Researcher: A lone aspartate sits among the mostly hydrophobic residues of this site on a Corynebacterium HAD-IA family hydrolase.

The target sequence is: MALLIFDIDGTLIDSQPGIEASIRRTLSAYSIPHPEPDWFRSVLGPKIEHTFASLGLGADAVAHYREHYVKNGISQARLYPGIAELLAELVDAGHTLATASNKQLTTAHLALDHFDIKHHFSHIGGTTPTLNSKAAIIGDVLSQLTRHDTTVMIGDRLHDVEGARSHSIPTIVVGWGYGNANEWSCGEAFAPTVADLRGLIP

The starting nanobody is: QVQLVESGGGLVQAGDSLRLSCAASGRINILSIMGWFRQAPGKERERVASIRAIFGKTDYADSVKGRFTISRDNAKRTLYLQMNTLKPEDTAVYYCAAARFDKYTYWGQGTQVTVSS

The predicted pose of the binder on its target:
């Protein structure tokens, strides 16, 4: 039927507690003052390298963050209510599922395995050295999973919309993630809840 | 939350064409389906055509297949019904409608279409 491409953080998985904890641990290790709490909302979705660059930190800080996230941060995350059931229903309806996340690819695999939802996806797209933008990651998904009549991106932030639009793909923006009211109106459709998302997909 | 306003109705002769418009306002991006319904005097309201929001799949009543075309302009937030080869039995009040969960809960006030022989 269709190819459905999902963001991970803020769409499938509530990663905020784990991401914040891992960032705070890294900043403490580098004796950097912690940003205001509202700053953490801005770092959910973009690549972690951009986050640390904005604080004057480079690859070693990113490595420190990723090690803590894999060891501890994933276990502090939660699957959004209804997501496991949604994914199973969409596969049973004949849709092909993929991810396109700014999350490092290896971390994306670990997170999806942790919540026992990885098996629903025909392709797992994440950040690699050669796939360093949402648009590039979506392009990779499309190269692996061709020949769909309809393709739709599902995400919670403006960058999901922009990345999909570079491929002429419409986005359903979800209301349970990290986006704000301005972002809820920026996509081609909006799903306030998981039930609303299911209702948009035949 | 969602408001629908029809326009473009009128009196036409059999065989003519007419284009209805439905201006949508409010939180329209939560809608899964939009459609056109009609009600002739003494008859129950019937679905004429529908279009799914993001997937674009259309469906038509048998009586209008090949003559009517539903379409949507997202930039203008407008739903259209192009009605070709109109017949006197197409005479009705036409309603724009929208659904969140496949149950049509948002309705316009209607626009009259009258087809004379």
């Amino acid at each position: 039927m269709a190819l459905l491409i999902f963001d991970i953080d803020g769409t499938l998985i509530d990663s905020q507690p784990g991401i914040e904890a891992s960032i705070r641990r890294t900043l403490s290790a580098y004796s950097i003052p912690h940003p205001e709490p509202d700053w953490f909302r801005s770092v959910l979705g973009p690549k972690i390298e951009h986050t640390f660059a904005s604080l004057g930190l480079g690859a070693d800080a990113v490595a420190h963050y990723r090690e803590h996230y894999v060891k501890n941060g994933i276990s502090q995350a939660r699957l959004y209510p209804g997501i496991a059931e949604l994914l199973a229903e969409l596969v049973d309806a004949g849709h092909t599922l993929a991810t396109a996340s700014n999350k490092q690819l290896t971390t994306a695999h670990l997170a999806l395995d942790h919540f026992d939802i990885k098996h629903h996806f025909s392709h797992i797209g994440g950040t690699t050295p050669t796939l360093n933008s949402k648009a590039a990651i979506i392009g990779d998904v499309l190269s692996q999973l061709t020949r769909h009549d309809t393709t739709v991106m599902i995400g919670d932030r403006l960058h999901d919309v922009e990345g999909a639009r570079s491929h002429s793909i419409p986005t359903i923006v979800v209301g349970w993630g990290y986006g704000n009211a301005n972002e809820w109106s920026c996509g081609e459709a909006f799903a306030p809840t998981v039930a609303d998302l299911r209702g948009l997909i035949p | 939350q969602v408001q629908l306003v029809e326009s473009g109705g009128g009196l036409v002769q059999a065989g003519d064409s007419l284009r209805l418009s439905c201006a949508a306002s409010g939180r329209i991006n939560i809608l899964s389906i939009m459609g056109w319904f009609r009600q002739a005097p003494g008859k129950e309201r019937e679905r004429v055509a529908s279009i799914r929001a993001i997937f674009g799949k259309t469906d038509y009543a048998d009586s209008v297949k090949g003559r009517f075309t539903i379409s949507r302009d997202n930039a203008k937030r407008t739903l259209y019904l192009q009605m070709n080869t109109l017949k006197p039995e197409d005479t009705a009040v036409y309603y724009c409608a929208a659904a969140r969960f496949d149950k049509y809960t948002y309705w316009g006030q209607g626009t009259q279409v009258t087809v004379s022989s």

Numbering runs sequentially along each chain, with no antibody scheme. How are edits judged?

Modeller: Every structure and outcome comes from a model's prediction of the interface, and nothing is measured in a lab. Each variant is built on the current lead and compared with it. Edited residues are the nanobody's, and the residues they touch are the target's.

Researcher: What does Phe55 to Ser do in CDR2?

Modeller: The ring lies against target Thr150, Val152, Leu200, Ile201 and Pro202. Serine is predicted to weaken binding greatly. No reliable pose emerges, probably because a small polar group cannot cover this hydrophobic patch.

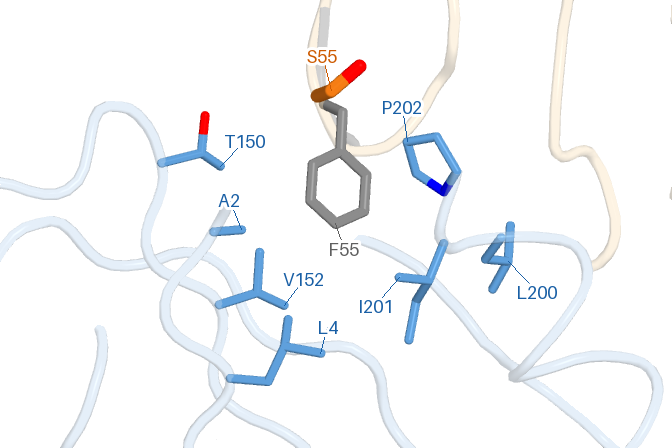
Phe55 to Ser overlaid on the earlier pose near target Val152 and Ile201, with the old side chain gray, the new orange and the target blue. The close-ups each come from a single predicted structure, whose polar contacts are dashed; some don't hold up in repeat predictions, and the text doesn't count them.

Researcher: And Ser32 to Gly in CDR1?

Modeller: Serine rests on target Leu200. The calculation disfavors glycine, which only grazes that leucine. Nanobody Asn29 and Ile30 also lose packing, suggesting that the loop shifts.

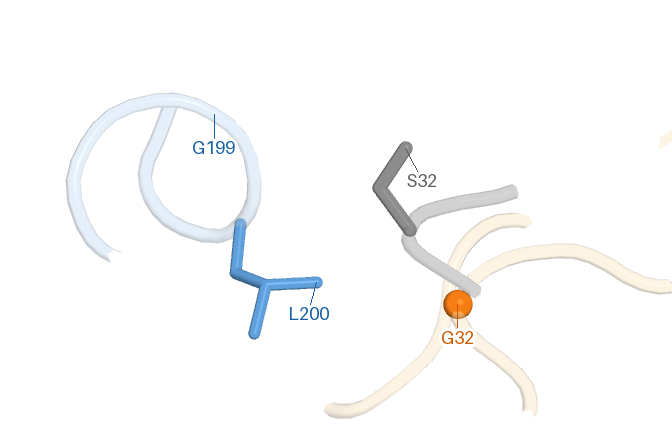
Ser32 to Gly beside target Gly199 and Leu200.

Researcher: What about Arg27 to Lys?

Modeller: This CDR1 arginine brushes target Trp184 and Phe190. Lysine is predicted to weaken binding, and the pose becomes uncertain. The charge is unchanged, and such light contacts don't explain the loss.

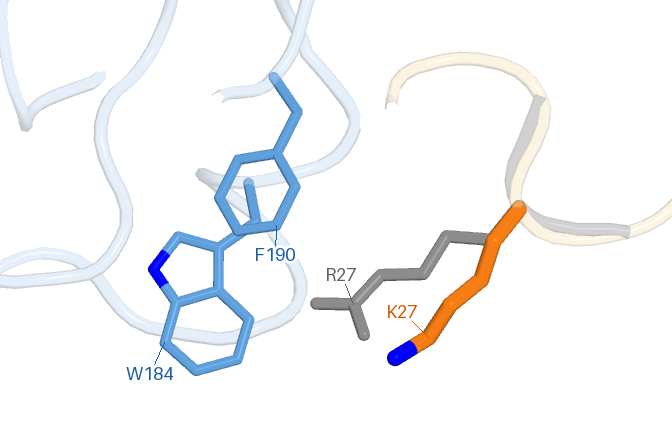
Arg27 to Lys on the earlier pose, near target Trp184 and Phe190.

Researcher: How does Arg52 to Trp fare?

Modeller: From CDR2, the arginine just reaches target Gly199 and Pro202. Tryptophan is predicted to strengthen binding and joins the current lead. It lies against target Leu200, Ile201 and Pro202, where a broad ring probably suits the nonpolar surface better than a charge. Nanobody Phe55 gains target Ala2 and Leu4, although CDR1 loses some packing and a hydrogen bond.

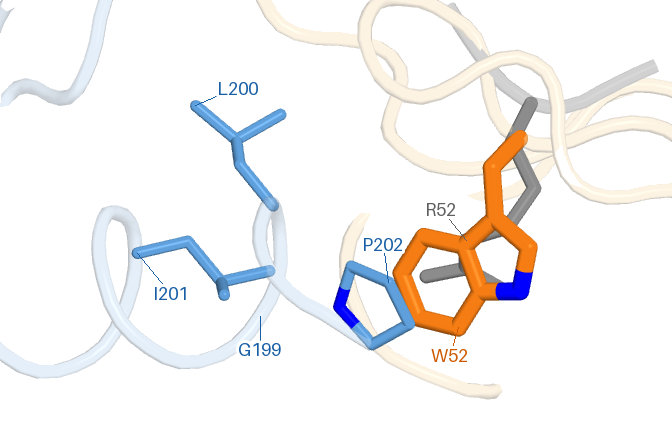
Arg52 to Trp with target Leu200, Ile201 and Pro202.

Researcher: Suppose Arg27 to Phe comes with Asn29 to Ile?

Modeller: Arg27 skims target Phe190, and Asn29 shares a backbone hydrogen bond with it. The pair is strongly disfavored and has no dependable pose. Two hydrophobic replacements may disturb that backbone pairing, but neither can be blamed individually.

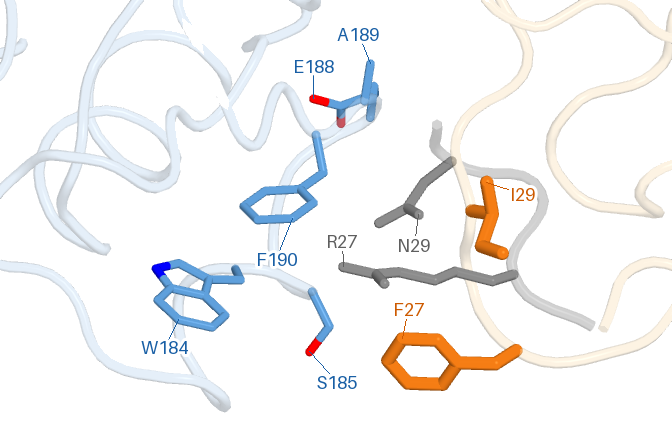
Arg27 to Phe and Asn29 to Ile on the earlier pose, near target Trp184 and Phe190.

Researcher: What happens with Asp102 to Tyr in CDR3?

Modeller: The aspartate has no consistent partner. Predicted binding is essentially unchanged, so the current lead stays. Tyrosine brushes target Arg198, Ile201 and Pro202 while nanobody Phe55 loses target Leu200, perhaps an even trade.

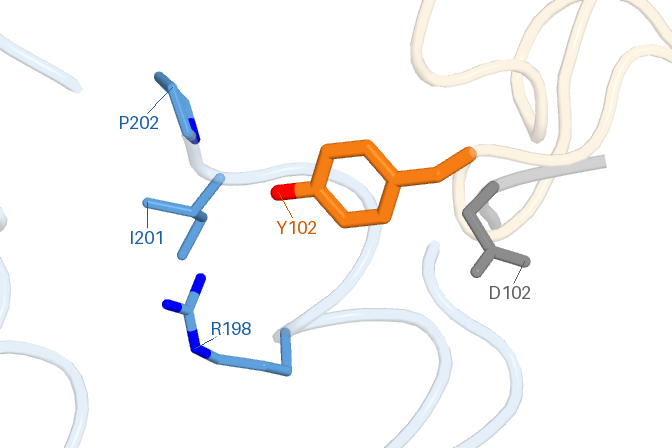
Asp102 to Tyr with target Arg198, Ile201 and Pro202.

Researcher: And next door, Phe101 to Arg?

Modeller: The ring sits against Ala195 and Asp196 on a target helix. The calculation favors arginine, which is carried forward. It keeps the Ala195 contact and adds a salt bridge to Asp196, so charge pairing is the likely gain.

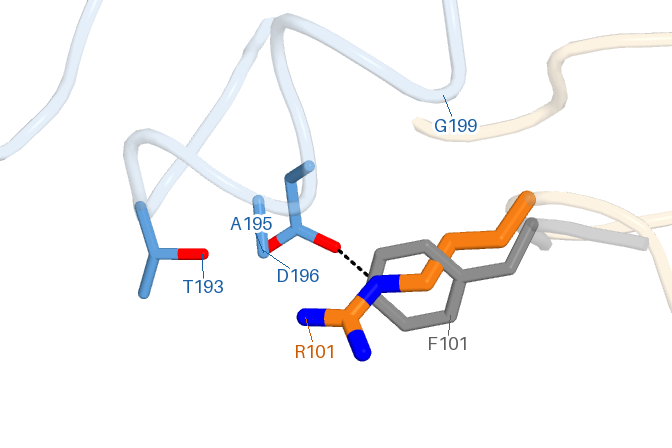
Phe101 to Arg beside target Ala195 and Asp196.

Researcher: How about Trp52 to Tyr with Arg101 to Tyr?

Modeller: Trp52 covers target Leu200 through Pro202, while Arg101 meets Ala195 and Asp196. Together the edits are predicted to weaken binding sharply. Tyr52 retains only Pro202, and Tyr101 touches Asp196 with a hydrogen bond in place of the salt bridge. Either loss could matter.

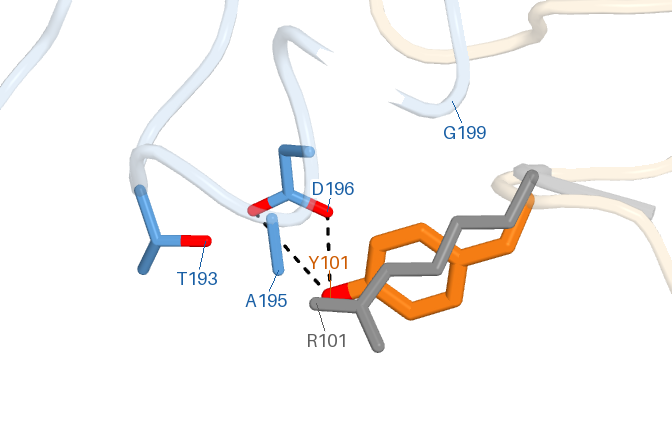
Arg101 to Tyr beside target Ala195 and Asp196.

Researcher: What if Ile30 to Thr, Ser32 to Gly and Asp102 to Tyr are combined?

Modeller: Ile30 lightly touches target Phe190 and Leu200, Ser32 rests on Leu200, and Asp102 has no regular contact. This variant is heavily disfavored. It cannot be placed reliably, leaving the cause unresolved.

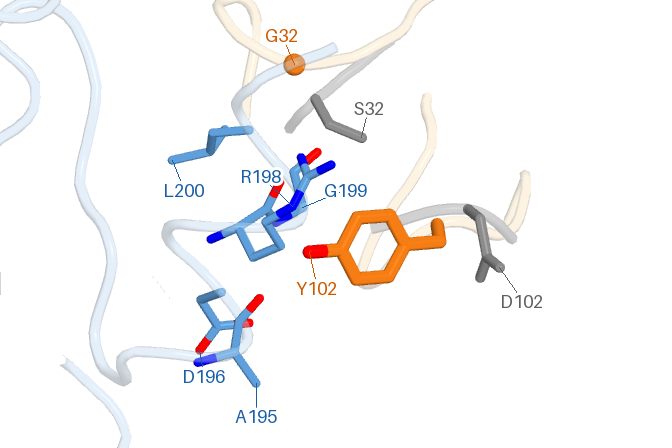
Ser32 to Gly and Asp102 to Tyr on the earlier pose, near target Arg198 and Leu200.

Researcher: And Ser32 to Gly alone on the current lead?

Modeller: Serine still leans on target Leu200. Removing its side chain is predicted to weaken binding greatly. The pose is uncertain, possibly because glycine loosens CDR1 with nothing to compensate.

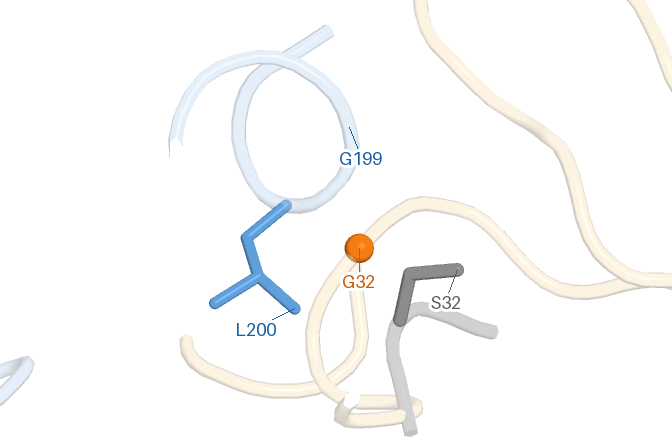
Ser32 to Gly with target Gly199 and Leu200.

Researcher: What about Ser32 to Gly with Lys57 to Glu?

Modeller: Ser32 has that same contact, while Lys57 in CDR2 has no steady partner. The calculation favors the pair, and both enter the current lead. Gly32 grazes target Gly199 and Leu200, and Glu57 settles against Pro202. Since glycine alone is disfavored, glutamate appears responsible, at least alongside Gly32. One proline contact hardly explains why the charge reversal helps.

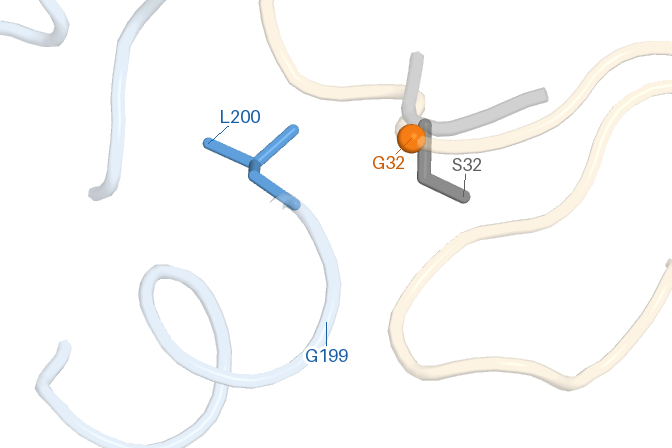
Ser32 to Gly near target Gly199 and Leu200.

Researcher: How does Asp102 to Tyr do in this setting?

Modeller: The aspartate now skims target Gly199. Tyrosine is strongly disfavored here, with no trustworthy pose to explain why. Its earlier neutrality suggests that its effect depends on the other loops.

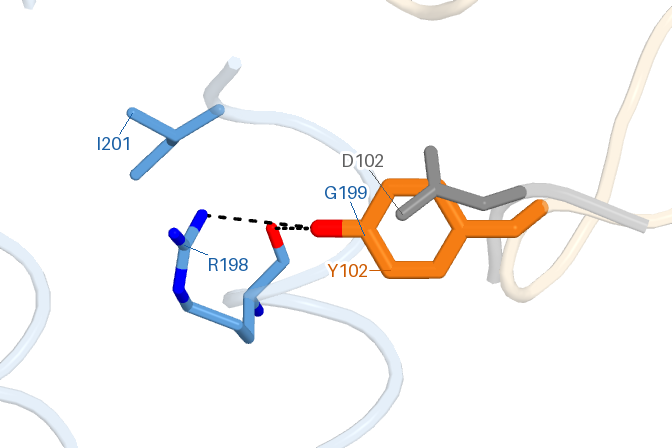
Asp102 to Tyr with target Arg198, Gly199 and Ile201.

Researcher: And Ile54 to Val?

Modeller: This CDR2 isoleucine touches target Val152, Pro170, Glu188 and Ala189. Valine is predicted to weaken binding substantially. One carbon shorter, it keeps only Val152, while nanobody Ile30 and Arg101 also lose packing. In this background, the reduced reach may unsettle the wider fit.

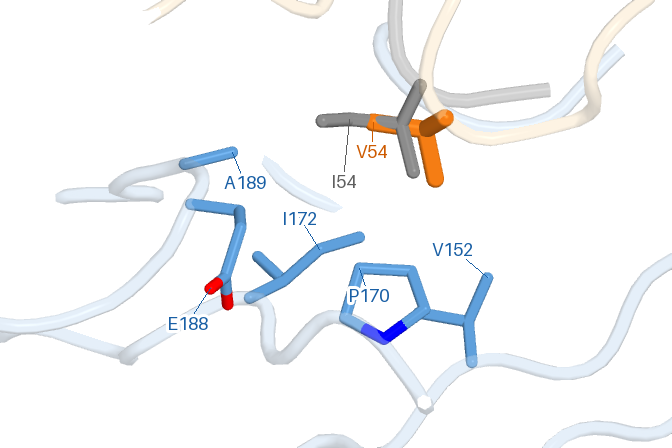
Ile54 to Val with target Val152, Pro170, Glu188 and Ala189.

Researcher: What comes of Asp102 to Tyr plus Lys103 to Glu?

Modeller: Asp102 brushes target Gly199, and its CDR3 neighbor makes no lasting contact. The calculation strongly disfavors the pair. Its placement is unclear, so all it shows is that Glu103 does not rescue the tyrosine.

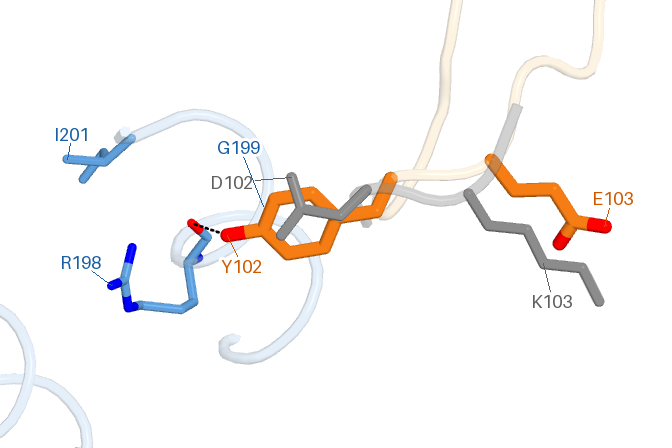
Asp102 to Tyr and Lys103 to Glu near target Arg198, Gly199 and Ile201.

Researcher: Take Arg27 to Lys, Phe55 to Gln and Glu57 to Asp together.

Modeller: Arg27 now rests on target Phe190, Phe55 fills the patch around Leu4, Val152 and Ile201, and Glu57 meets Pro202. Binding is predicted to weaken greatly, and no clear pose results. A polar residue at 55 is a plausible cause, as with serine, but the edits aren't separated.

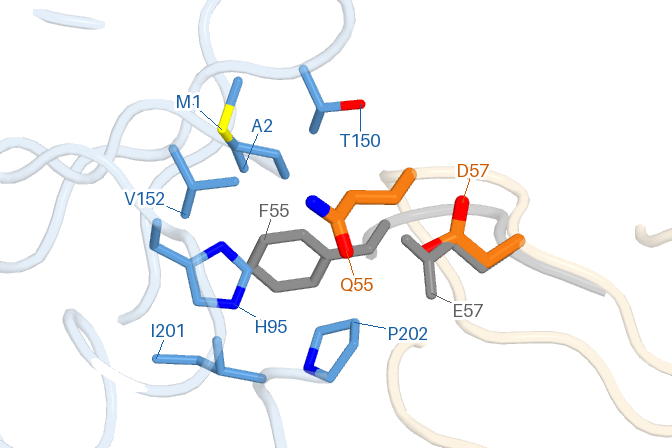
Phe55 to Gln and Glu57 to Asp on the earlier pose, near target Val152, Ile201 and Pro202.

Researcher: What about Ala53 to Leu, Ile54 to Val and Asp102 to Tyr?

Modeller: Ala53 in CDR2 has no steady partner, Ile54 spans target Val152, Pro170, Glu188 and Ala189, and Asp102 grazes Gly199. The combination is predicted to strengthen binding and becomes the current lead. Tyr102 lies against target Arg198 and Gly199, hydrogen bonding to the Arg198 side chain and the backbones of Arg198 and Ile201. Val54 keeps Val152 and Pro170, while Phe55 loses Leu200. Leu53 makes no consistent contact. It might reshape CDR2 to accommodate two edits that are disfavored singly, but no variant isolates its role.

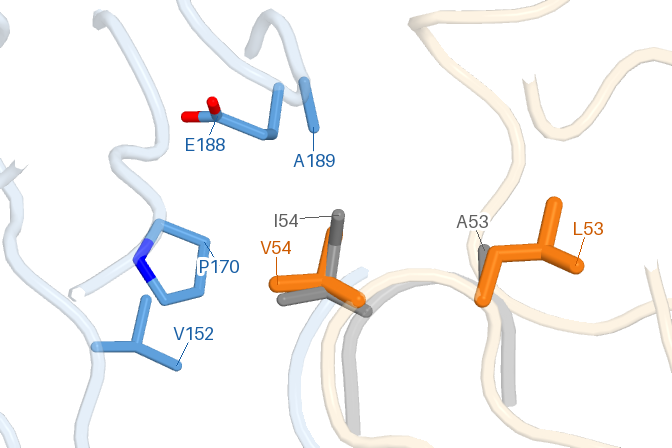
Ala53 to Leu and Ile54 to Val near target Val152 and Pro170.

Researcher: And Ile30 to Thr with Arg100 to Tyr?

Modeller: Ile30 touches target Pro192, and Arg100 in CDR3 forms a salt bridge with Asp196. This variant is disfavored by the calculation. Thr30 contacts Phe190 and Pro192, Tyr100 touches and hydrogen bonds to Asp196, and nanobody Arg101 loses its packing there. The missing salt bridge is a likely cost, though threonine may contribute.

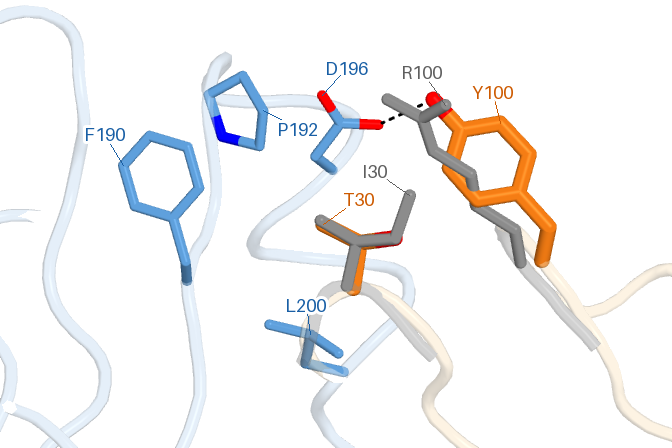
Ile30 to Thr and Arg100 to Tyr with target Phe190, Pro192 and Asp196.

Researcher: Which design comes out best overall?

Modeller: The one carrying Ser32 to Gly, Arg52 to Trp, Ala53 to Leu, Ile54 to Val, Lys57 to Glu, Phe101 to Arg and Asp102 to Tyr. It is strongly favored over the start, with a confidently predicted interface.

Its sequence is: QVQLVESGGGLVQAGDSLRLSCAASGRINILGIMGWFRQAPGKERERVASIWLVFGETDYADSVKGRFTISRDNAKRTLYLQMNTLKPEDTAVYYCAAARRYKYTYWGQGTQVTVSS

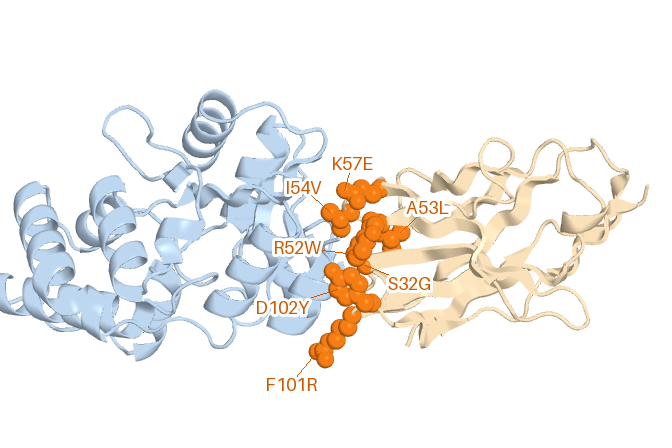
The final complex, with the target pale blue, the nanobody pale orange and side chains that differ from the start as orange spheres.

Researcher: So what does this target want from a binder?

Modeller: The predictions favor large aromatics in CDR2, with Phe55 in the hydrophobic patch around target Val152 and Trp52 across target Leu200 through Pro202. In CDR3, they favor arginines at 100 and 101, both paired with target Asp196. CDR1 keeps Arg27, Ile30 against target Pro192, and Asn29's backbone bond to target Phe190.

Other preferences depend on context: Gly32 is favored only with Glu57, and Val54 and Tyr102 only together with Leu53. The calculations argue against making the Gly32, Val54 or Tyr102 edits alone, placing a polar side chain at 55, or adopting combinations that trade either CDR3 arginine for tyrosine.